# Shaping a nanobody loop against a bacterial toxin

This site on a bacterial toxin poses a mixed chemical problem: a strand offers backbone hydrogen bonds, while the neighbouring helices present greasy side chains alongside charged ones. A binder must satisfy both with the same stretch of chain.

Target: MGSFILRQKAMDDLLSIGRYTRKEWGKTQQIRYLTQLDRAFHELADKPGLGRACDDIREGYFKYGVGKHVIFYRHTGKDQIEIIRILHGRMDIEQHL

Starting nanobody: QVQLVESGGGVVQPGRSLRLSCAASGSDYRLLIMGWYRQAPGKQRELVASISASDGSTNYADSVKGRFTISRDNSKNTMYLQMNSLKPEDTAVYYCYAIFRVRIVEGIPGNVQYWGQGTQVTVSS

The predicted pose of the binder on its target:
Amino acid sequence: MGSFILRQKAMDDLLSIGRYTRKEWGKTQQIRYLTQLDRAFHELADKPGLGRACDDIREGYFKYGVGKHVIFYRHTGKDQIEIIRILHGRMDIEQHL
Amino acid sequence: QVQLVESGGGVVQPGRSLRLSCAASGSDYRLLIMGWYRQAPGKQRELVASISASDGSTNYADSVKGRFTISRDNSKNTMYLQMNSLKPEDTAVYYCYAIFRVRIVEGIPGNVQYWGQGTQVTVSS
């Protein structure tokens, strides 16, 4: 069974998403959306191939869309992934492509 | 918020010793692992040593076995790396790292990796 580790910046991203979602749509939606992201982390840990390689950004990095965000991750040994960033889809496109 | 602060780096002659410290502060999170990585110029960051907070088990890179000892003060979130018989090849920036179990929001836990800013160790005559 796969596992994941959050990089500190990814944790910060997740907290920011949570704060924004709670402010805009309340606690129930915050929990729902963060749960959706958490499920995606577990699914990516179990099946790292679900994401699309984005070697043009960084060799070995993968991306996977969930809701309005893109999860960036890499595979580490022993059935583990590292969650690098969780960026809003529009911001990522403008900043890196 | 977790902060990791390294200390004890410096310039020493071959054959001498240094002791690195890493203090974790500002967190009620549960510590899982602490350890040290190092990175020499032009090289990849490599594991030096790690210690489990739960049972004290340790892991060492082959290049430092018998010379380096990692330990942790169980009464606080501080760990030490005793570096004996230092060689020029040990010259690097040494990074403390830790993995904590944190509560992201109610009902959603996560394991989060934190890094220090690094401390320089230089072994030269």

Structures and binding outcomes here are all computed, and nothing has been measured. Numbering runs sequentially along each chain, without an antibody scheme.

The nanobody starts by gripping with its CDR3 loop, which pairs with the target's strand at Leu6 and covers helical Met11, Leu14 and Leu34. Each step mutates the parent, the best design so far. Mutated residues are always the binder's, in CDR3 unless noted.

## Step 1: Pro109Lys, Asn111His, Tyr114Lys

Pro109 grazes target Asp38, Asn111 touches Ile5 and pairs with Leu6's backbone, and Tyr114 rests on Gln8. Are these mutations deleterious?

Prediction: Yes, deleterious. No reliable complex emerges, and the cause cannot be assigned to one mutation. The parent stays.

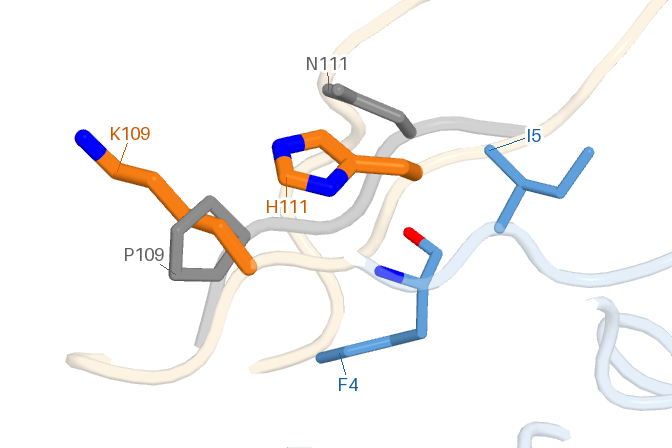
Asn111His and Pro109Lys near target Phe4 and Ile5, with old side chains gray, new ones orange and target residues blue. Each close-up shows one of several predicted models, with close polar atoms joined by dashes; the description keeps to bonds found in a majority of the models.

## Step 2: Asn111Lys

Asn111 lies along the target's strand, against Ile5 and Leu6. Is this variant's binding stronger or weaker?

Prediction: Much stronger. Lysine keeps the backbone bond to Leu6, while binder Gln113 loses its bond to target Gln8. The contacts do not explain the gain. This variant becomes the parent.

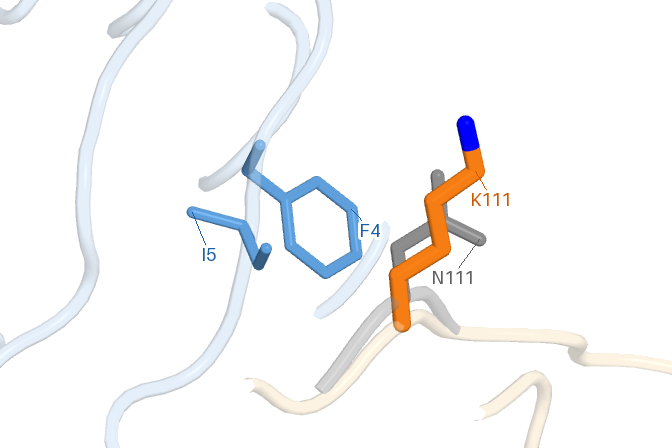
Asn111Lys beside target Phe4 and Ile5.

## Step 3: Val105Leu, Gly110Tyr, Gln113Val

Val105 touches target Leu34, Gly110 has no lasting contact, and Gln113 meets Ile5 and Leu6's backbone. Do these mutations make a weaker binder?

Prediction: No, binding is about unchanged. Tyr110 reaches target Phe4, Leu6, Leu14 and Phe41 and hydrogen-bonds to Asp38. Leu105 adds Leu15, and Val113 adds Glu82 and a backbone bond to Gln8. However, the pose shifts and binder Glu106 loses its salt bridge to target Lys27, so gains and losses may cancel. The parent stays.

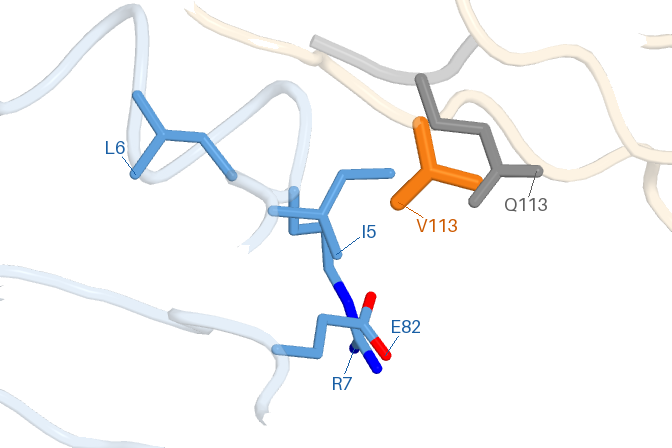
Gln113Val among target Ile5, Leu6, Arg7 and Glu82.

## Step 4: Val102Leu, Pro109Ile, Tyr114Val

Val102 sits on target Met11, Pro109 brushes Asp38, and Tyr114 meets Gln8. Which way does binding move?

Prediction: Downward. Leu102 adds Leu15 and Val114 keeps Gln8, but Ile109 finds no stable partner and the salt bridge to Lys27 disappears. Removing proline may loosen the loop. These mutations are dropped.

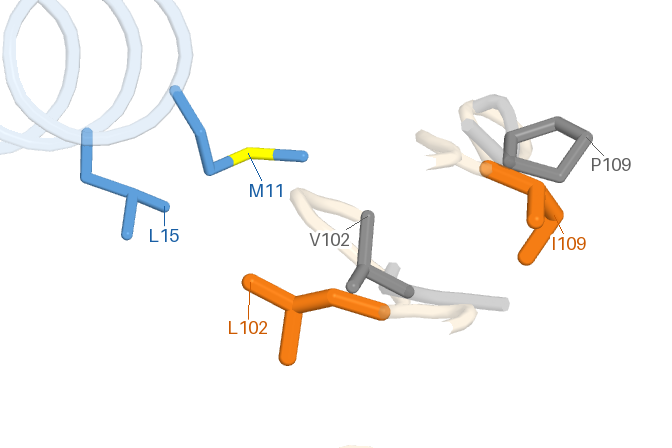
Val102Leu and Pro109Ile, with target Met11 and Leu15.

## Step 5: Ile104Trp, Lys111Val, Tyr114Leu

Ile104 nestles against target Leu6, Met11 and Leu14, Lys111 pairs with Leu6, and Tyr114 contacts Gln8. Is this combination harmful to binding?

Prediction: Yes, severely. The binder has no dependable placement. Tryptophan may be too bulky here, though its effect is not isolated. The parent stays.

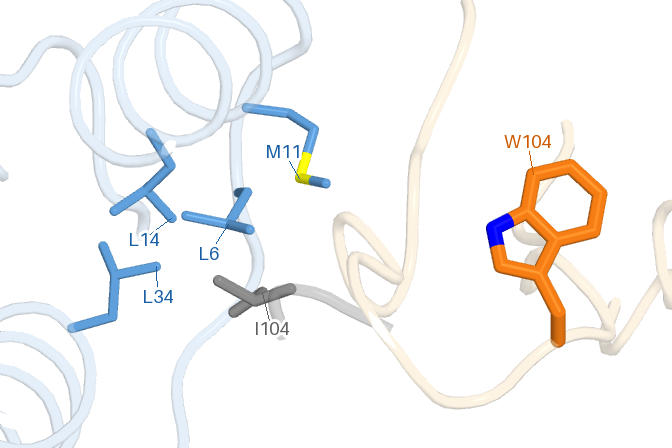
Ile104Trp overlaid on the parent's pose, with target Leu6, Met11, Leu14 and Leu34.

## Step 6: Ile104Gly, Val105Ser, Lys111Glu

Ile104 and Val105 cover the target's hydrophobic patch from Leu6 to Leu34, and Lys111 lies along its strand. Stronger binding or weaker?

Prediction: Far weaker, with no convincing complex. Stripping away nonpolar surface and reversing a charge could each contribute. None is kept.

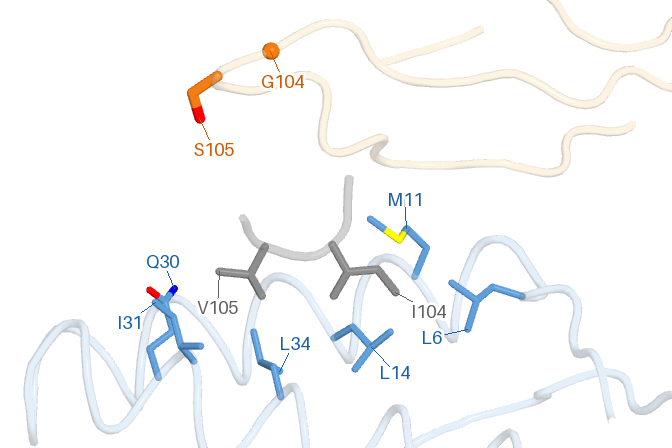
Ile104Gly and Val105Ser overlaid on the parent's pose, near target Met11, Leu14 and Leu34.

## Step 7: Val105Gln, Ile108Phe, Tyr114Ser

Val105 touches target Leu34, Ile108 spans Leu34, Thr35 and Asp38, and Tyr114 meets Gln8. Does this make a weaker binder?

Prediction: Yes, much weaker. Its position becomes uncertain, perhaps because added polarity and bulk fit this helix poorly. The parent stays.

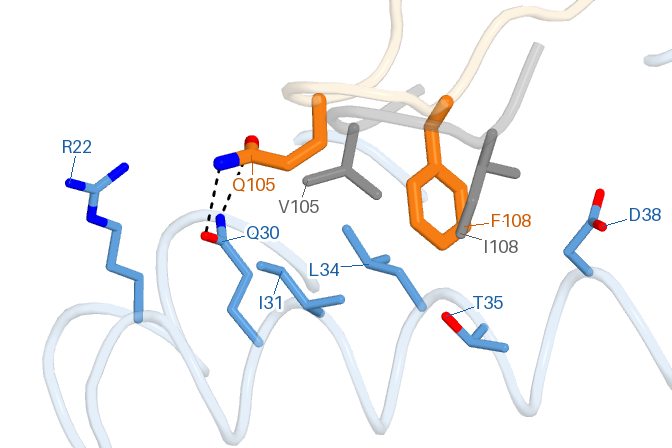
Ile108Phe and Val105Gln by target Ile31, Leu34, Thr35 and Asp38.

## Step 8: Lys111Val

Lys111 bonds to target Leu6 through its backbone. Where does binding go with valine?

Prediction: Sharply downward. No trustworthy complex forms, and the mutation is discarded. Valine offers the same backbone groups, so the side chain evidently matters in a way the contacts do not reveal. This mutation alone could account for step 5.

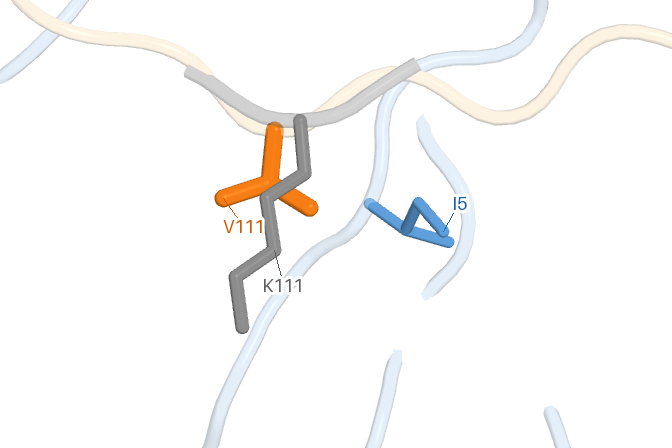
Lys111Val beside target Ile5.

## Step 9: Ile104Val, Lys111Arg, Val112Ile

Ile104 and Val112 share target Leu6 and Met11, and Lys111 pairs with the strand. Are these conservative swaps deleterious?

Prediction: Yes, strongly. The binding arrangement is unresolved even though charge and hydrophobic character are preserved, suggesting that exact shape matters somewhere among them. The parent stays.

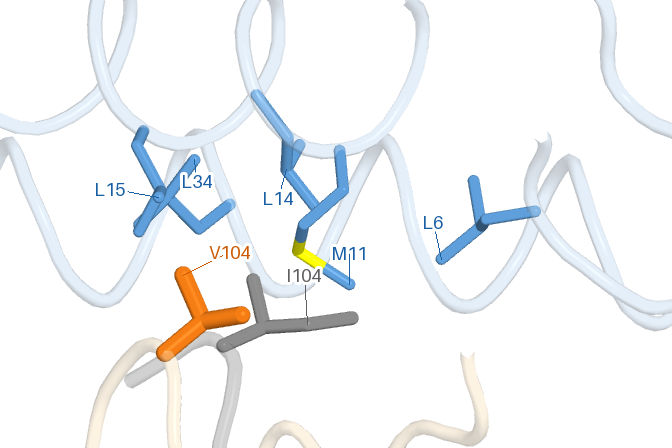
Ile104Val among target Leu6, Met11, Leu14, Leu15 and Leu34.

## Step 10: Ile104Leu

Ile104 contacts target Leu6, Met11 and Leu14. Does its isomer bind more strongly or more weakly?

Prediction: Much more weakly, without a credible placement. Moving the branch point probably spoils the fit within this parent's loop. The variant is set aside.

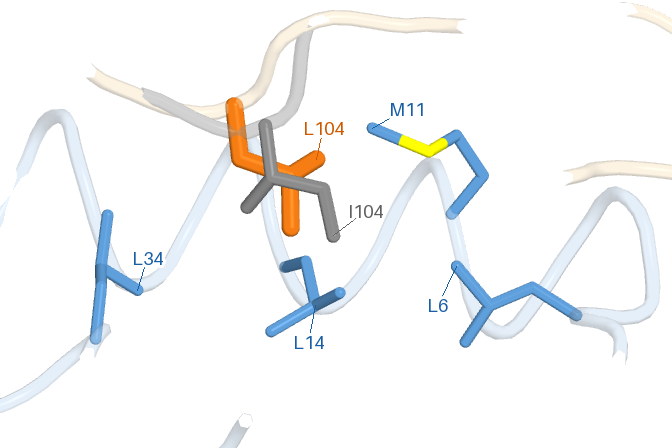
Ile104Leu with target Leu6, Met11, Leu14 and Leu34.

## Step 11: Ile108Tyr

Ile108 lies across target Leu34, Thr35 and Asp38. Does tyrosine weaken the binder?

Prediction: Yes, greatly. No clear complex is obtained; the ring may be hard to accommodate without rearranging the loop. Isoleucine stays.

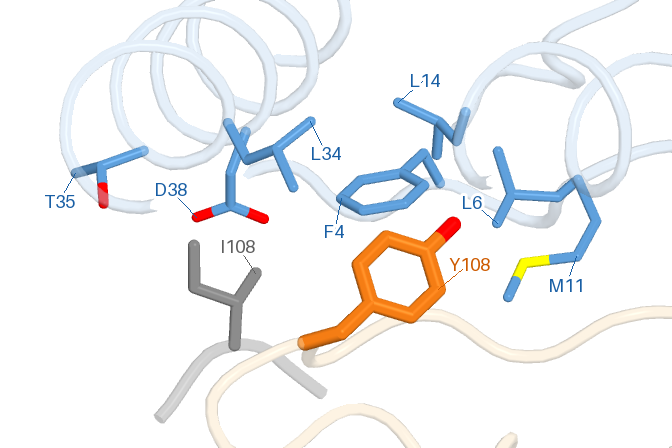
Ile108Tyr overlaid on the parent's pose, near target Leu34, Thr35 and Asp38.

## Step 12: Val105Gln

Val105 leans on target Leu34. Which direction does binding take?

Prediction: Steeply downward, with the binder's position in doubt. A polar amide is probably a poor partner for leucine, and this mutation could explain step 7 by itself. Valine stays.

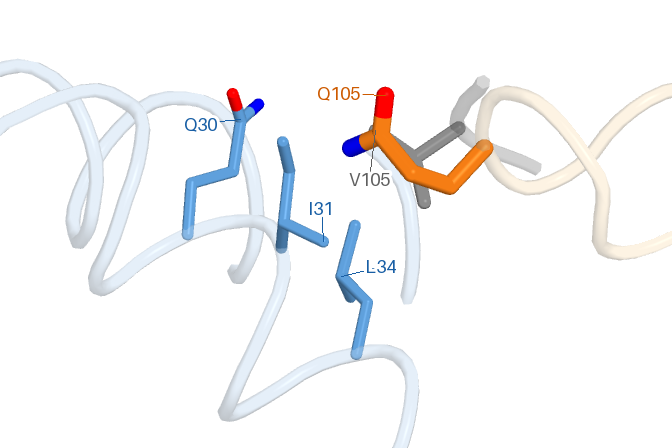
Val105Gln near target Gln30, Ile31 and Leu34.

## Step 13: Val105Tyr, Pro109Met, Tyr114Ser

These positions meet target Leu34, Asp38 (faintly) and Gln8, respectively. Do the mutations harm binding?

Prediction: Yes, badly. No reliable arrangement appears. Crowding at 105, a looser loop or the lost ring at 114 might be responsible. The parent stays.

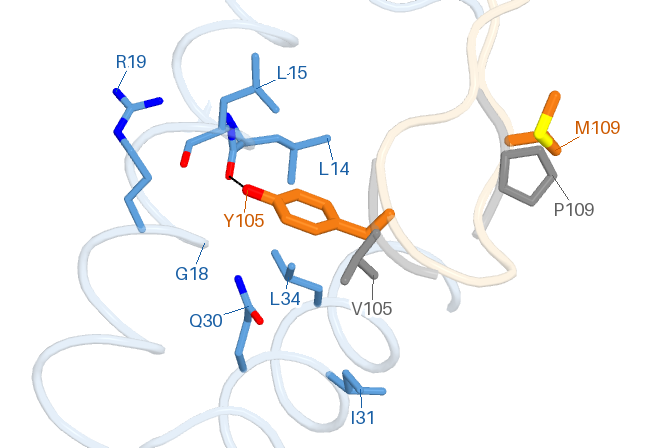
Val105Tyr and Pro109Met, with target Leu14, Leu15, Ile31 and Leu34.

## Step 14: Ile108Val

Ile108 reaches target Leu34, Thr35 and Asp38. Is binding stronger or weaker with one carbon fewer?

Prediction: Far weaker. Valine retains only Asp38, and the salt bridge to Lys27 is lost. It seems too short to span the helix in this parent, and is not kept.

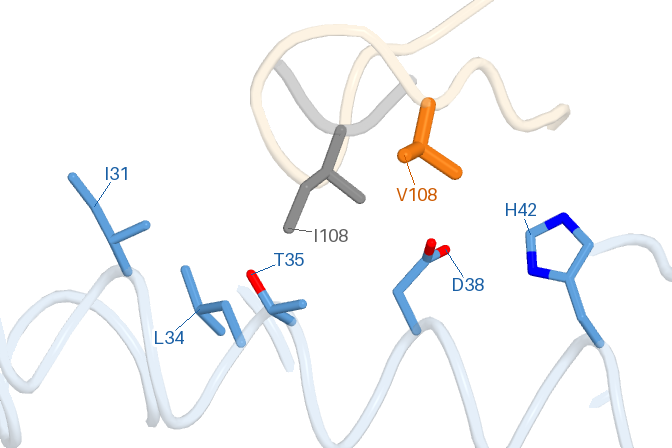
Ile108Val facing target Leu34, Thr35 and Asp38.

## Step 15: Arg103Gly

Arg103 only skims target Met11. Does glycine make a weaker binder?

Prediction: Yes, far weaker, with no settled complex. So faint a contact hardly explains this; glycine may make the loop too flexible, or the charge may matter. Arginine stays.

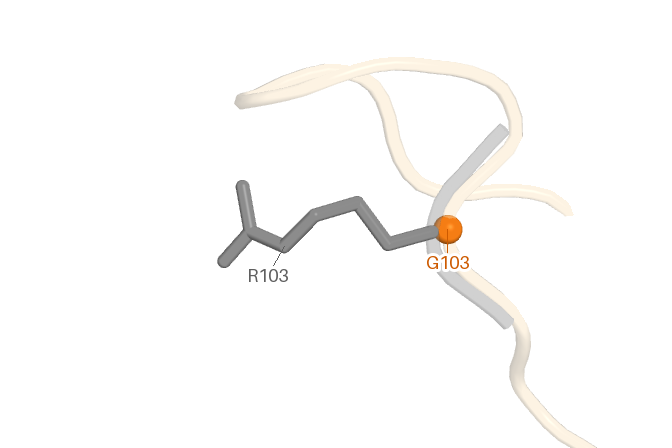
Arg103Gly, with no target residue near enough to draw.

## Step 16: Ile104Leu, Pro109His, Gly110Tyr

Ile104 touches target Leu6, Met11 and Leu14, Pro109 grazes Asp38, and Gly110 has no steady partner. Which way does binding move?

Prediction: Upward. Tyr110 packs against Phe4, Leu6, Leu14, Asp38 and Phe41 and hydrogen-bonds to Asp38. Leu104 trades Leu6 for Leu15 and Leu34, while His109 makes no lasting contact. The salt bridge to Lys27 goes, as does Ile108's contact with Thr35.

Given steps 3 and 10, the benefit appears to depend on the combination, perhaps with tyrosine covering Leu6 as leucine turns toward the helices. This becomes the parent.

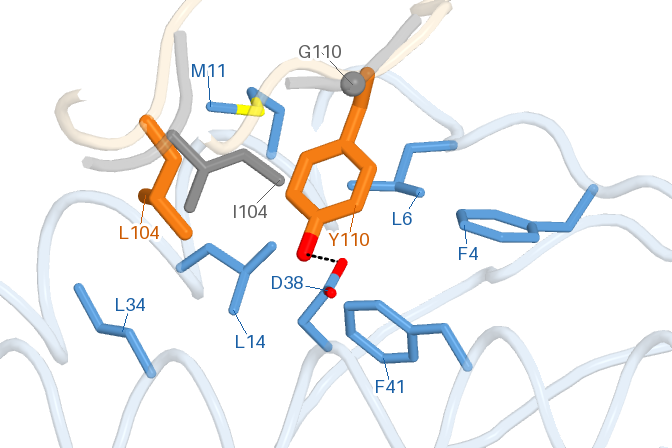
Ile104Leu and Gly110Tyr among target Phe4, Leu6, Leu14, Leu34, Asp38 and Phe41.

## Step 17: Ile108Tyr, Tyr110Leu, Val112Met

Ile108 now touches only target Asp38, Tyr110 links the strand to Leu14, Asp38 and Phe41, and Val112 contacts Leu6 and Met11. Are these mutations deleterious?

Prediction: Yes, markedly. Tyr108 gains Ile31, Leu34, Thr35 and a hydrogen bond to Asp38, and Met112 adds Ile5. But Leu110 loses Leu14, Phe41 and the hydrogen bond, the pose shifts, and binder Leu104 leaves Met11 and Leu34. Peripheral gains apparently cannot replace central packing. The parent stays.

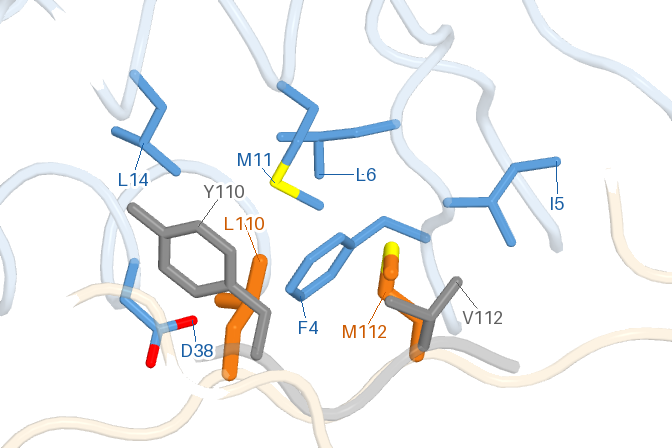
Tyr110Leu and Val112Met, with the parent overlaid on the new pose, near target Phe4, Leu6, Met11 and Asp38.

## Step 18: Ser52Lys, Val105Leu, Gln113Ile

Ser52, in CDR2, has no regular target contact. Val105 touches target Ile31 and Leu34, and Gln113 pairs with Leu6. Stronger or weaker?

Prediction: Stronger. Ile113 packs on Ile5 and bonds to the backbones of Leu6 and Gln8. Leu105 keeps valine's partners, and Lys52 finds none. Elsewhere, Tyr110 gains target Met11 and Leu104 loses Leu15. Isoleucine's preference for strands may help, though no mutation is isolated. All three are kept.

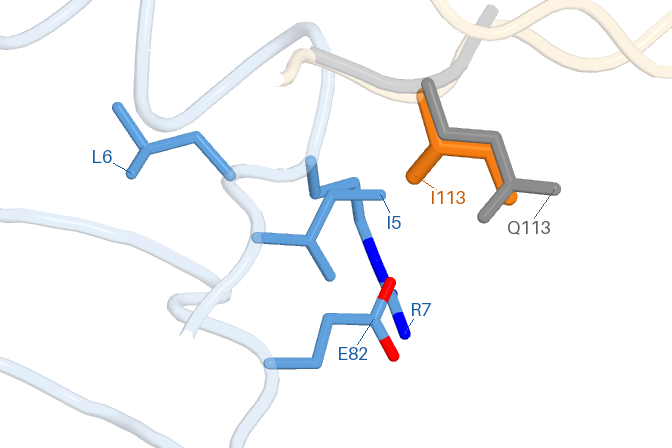
Gln113Ile among target Ile5, Leu6, Arg7 and Glu82.

## The resulting design

The step 18 variant is the best overall, with a confidently modelled interface and predicted binding far better than the start's. It carries Ser52Lys, Ile104Leu, Val105Leu, Pro109His, Gly110Tyr, Asn111Lys and Gln113Ile.

Final nanobody: QVQLVESGGGVVQPGRSLRLSCAASGSDYRLLIMGWYRQAPGKQRELVASIKASDGSTNYADSVKGRFTISRDNSKNTMYLQMNSLKPEDTAVYYCYAIFRVRLLEGIHYKVIYWGQGTQVTVSS

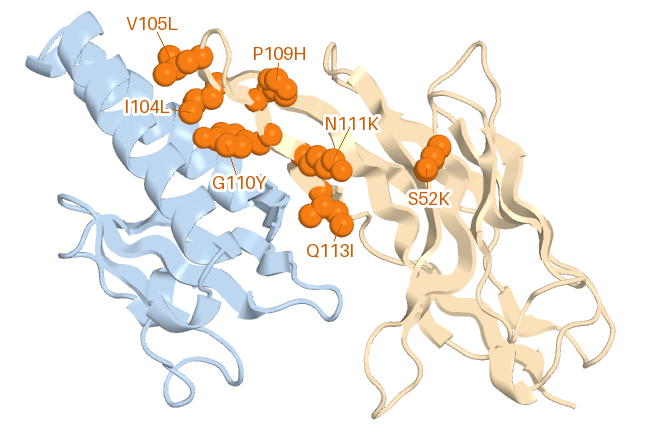
The final complex, with the target pale blue, the binder pale orange and mutated side chains as orange spheres.

## What this target wants

The predictions favor a CDR3 that pairs with the target's strand and covers the adjoining hydrophobic patch. Binder positions 111 and 113 supply backbone bonds to Leu6 and Gln8, best with lysine and isoleucine, respectively. Tyr110 offers a ring for the Phe4, Leu6, Leu14 and Phe41 cluster and a hydroxyl for Asp38.

Modest aliphatic side chains suit binder positions 102, 104, 105 and 112, which face Leu6, Met11, Leu14, Ile31 and Leu34, although leucine at 104 is favored only alongside His109 and Tyr110. The favored designs also retain Ile99 against Ile5, Ile108 against Asp38 and Tyr114 against Gln8, while the salt bridge to Lys27 appears dispensable.

The predictions disfavor glycine at 103, glutamine at 105, valine or tyrosine at 108, and valine at 111. They also caution against judging a mutation apart from its neighbours, or equating more contacts with a better fit.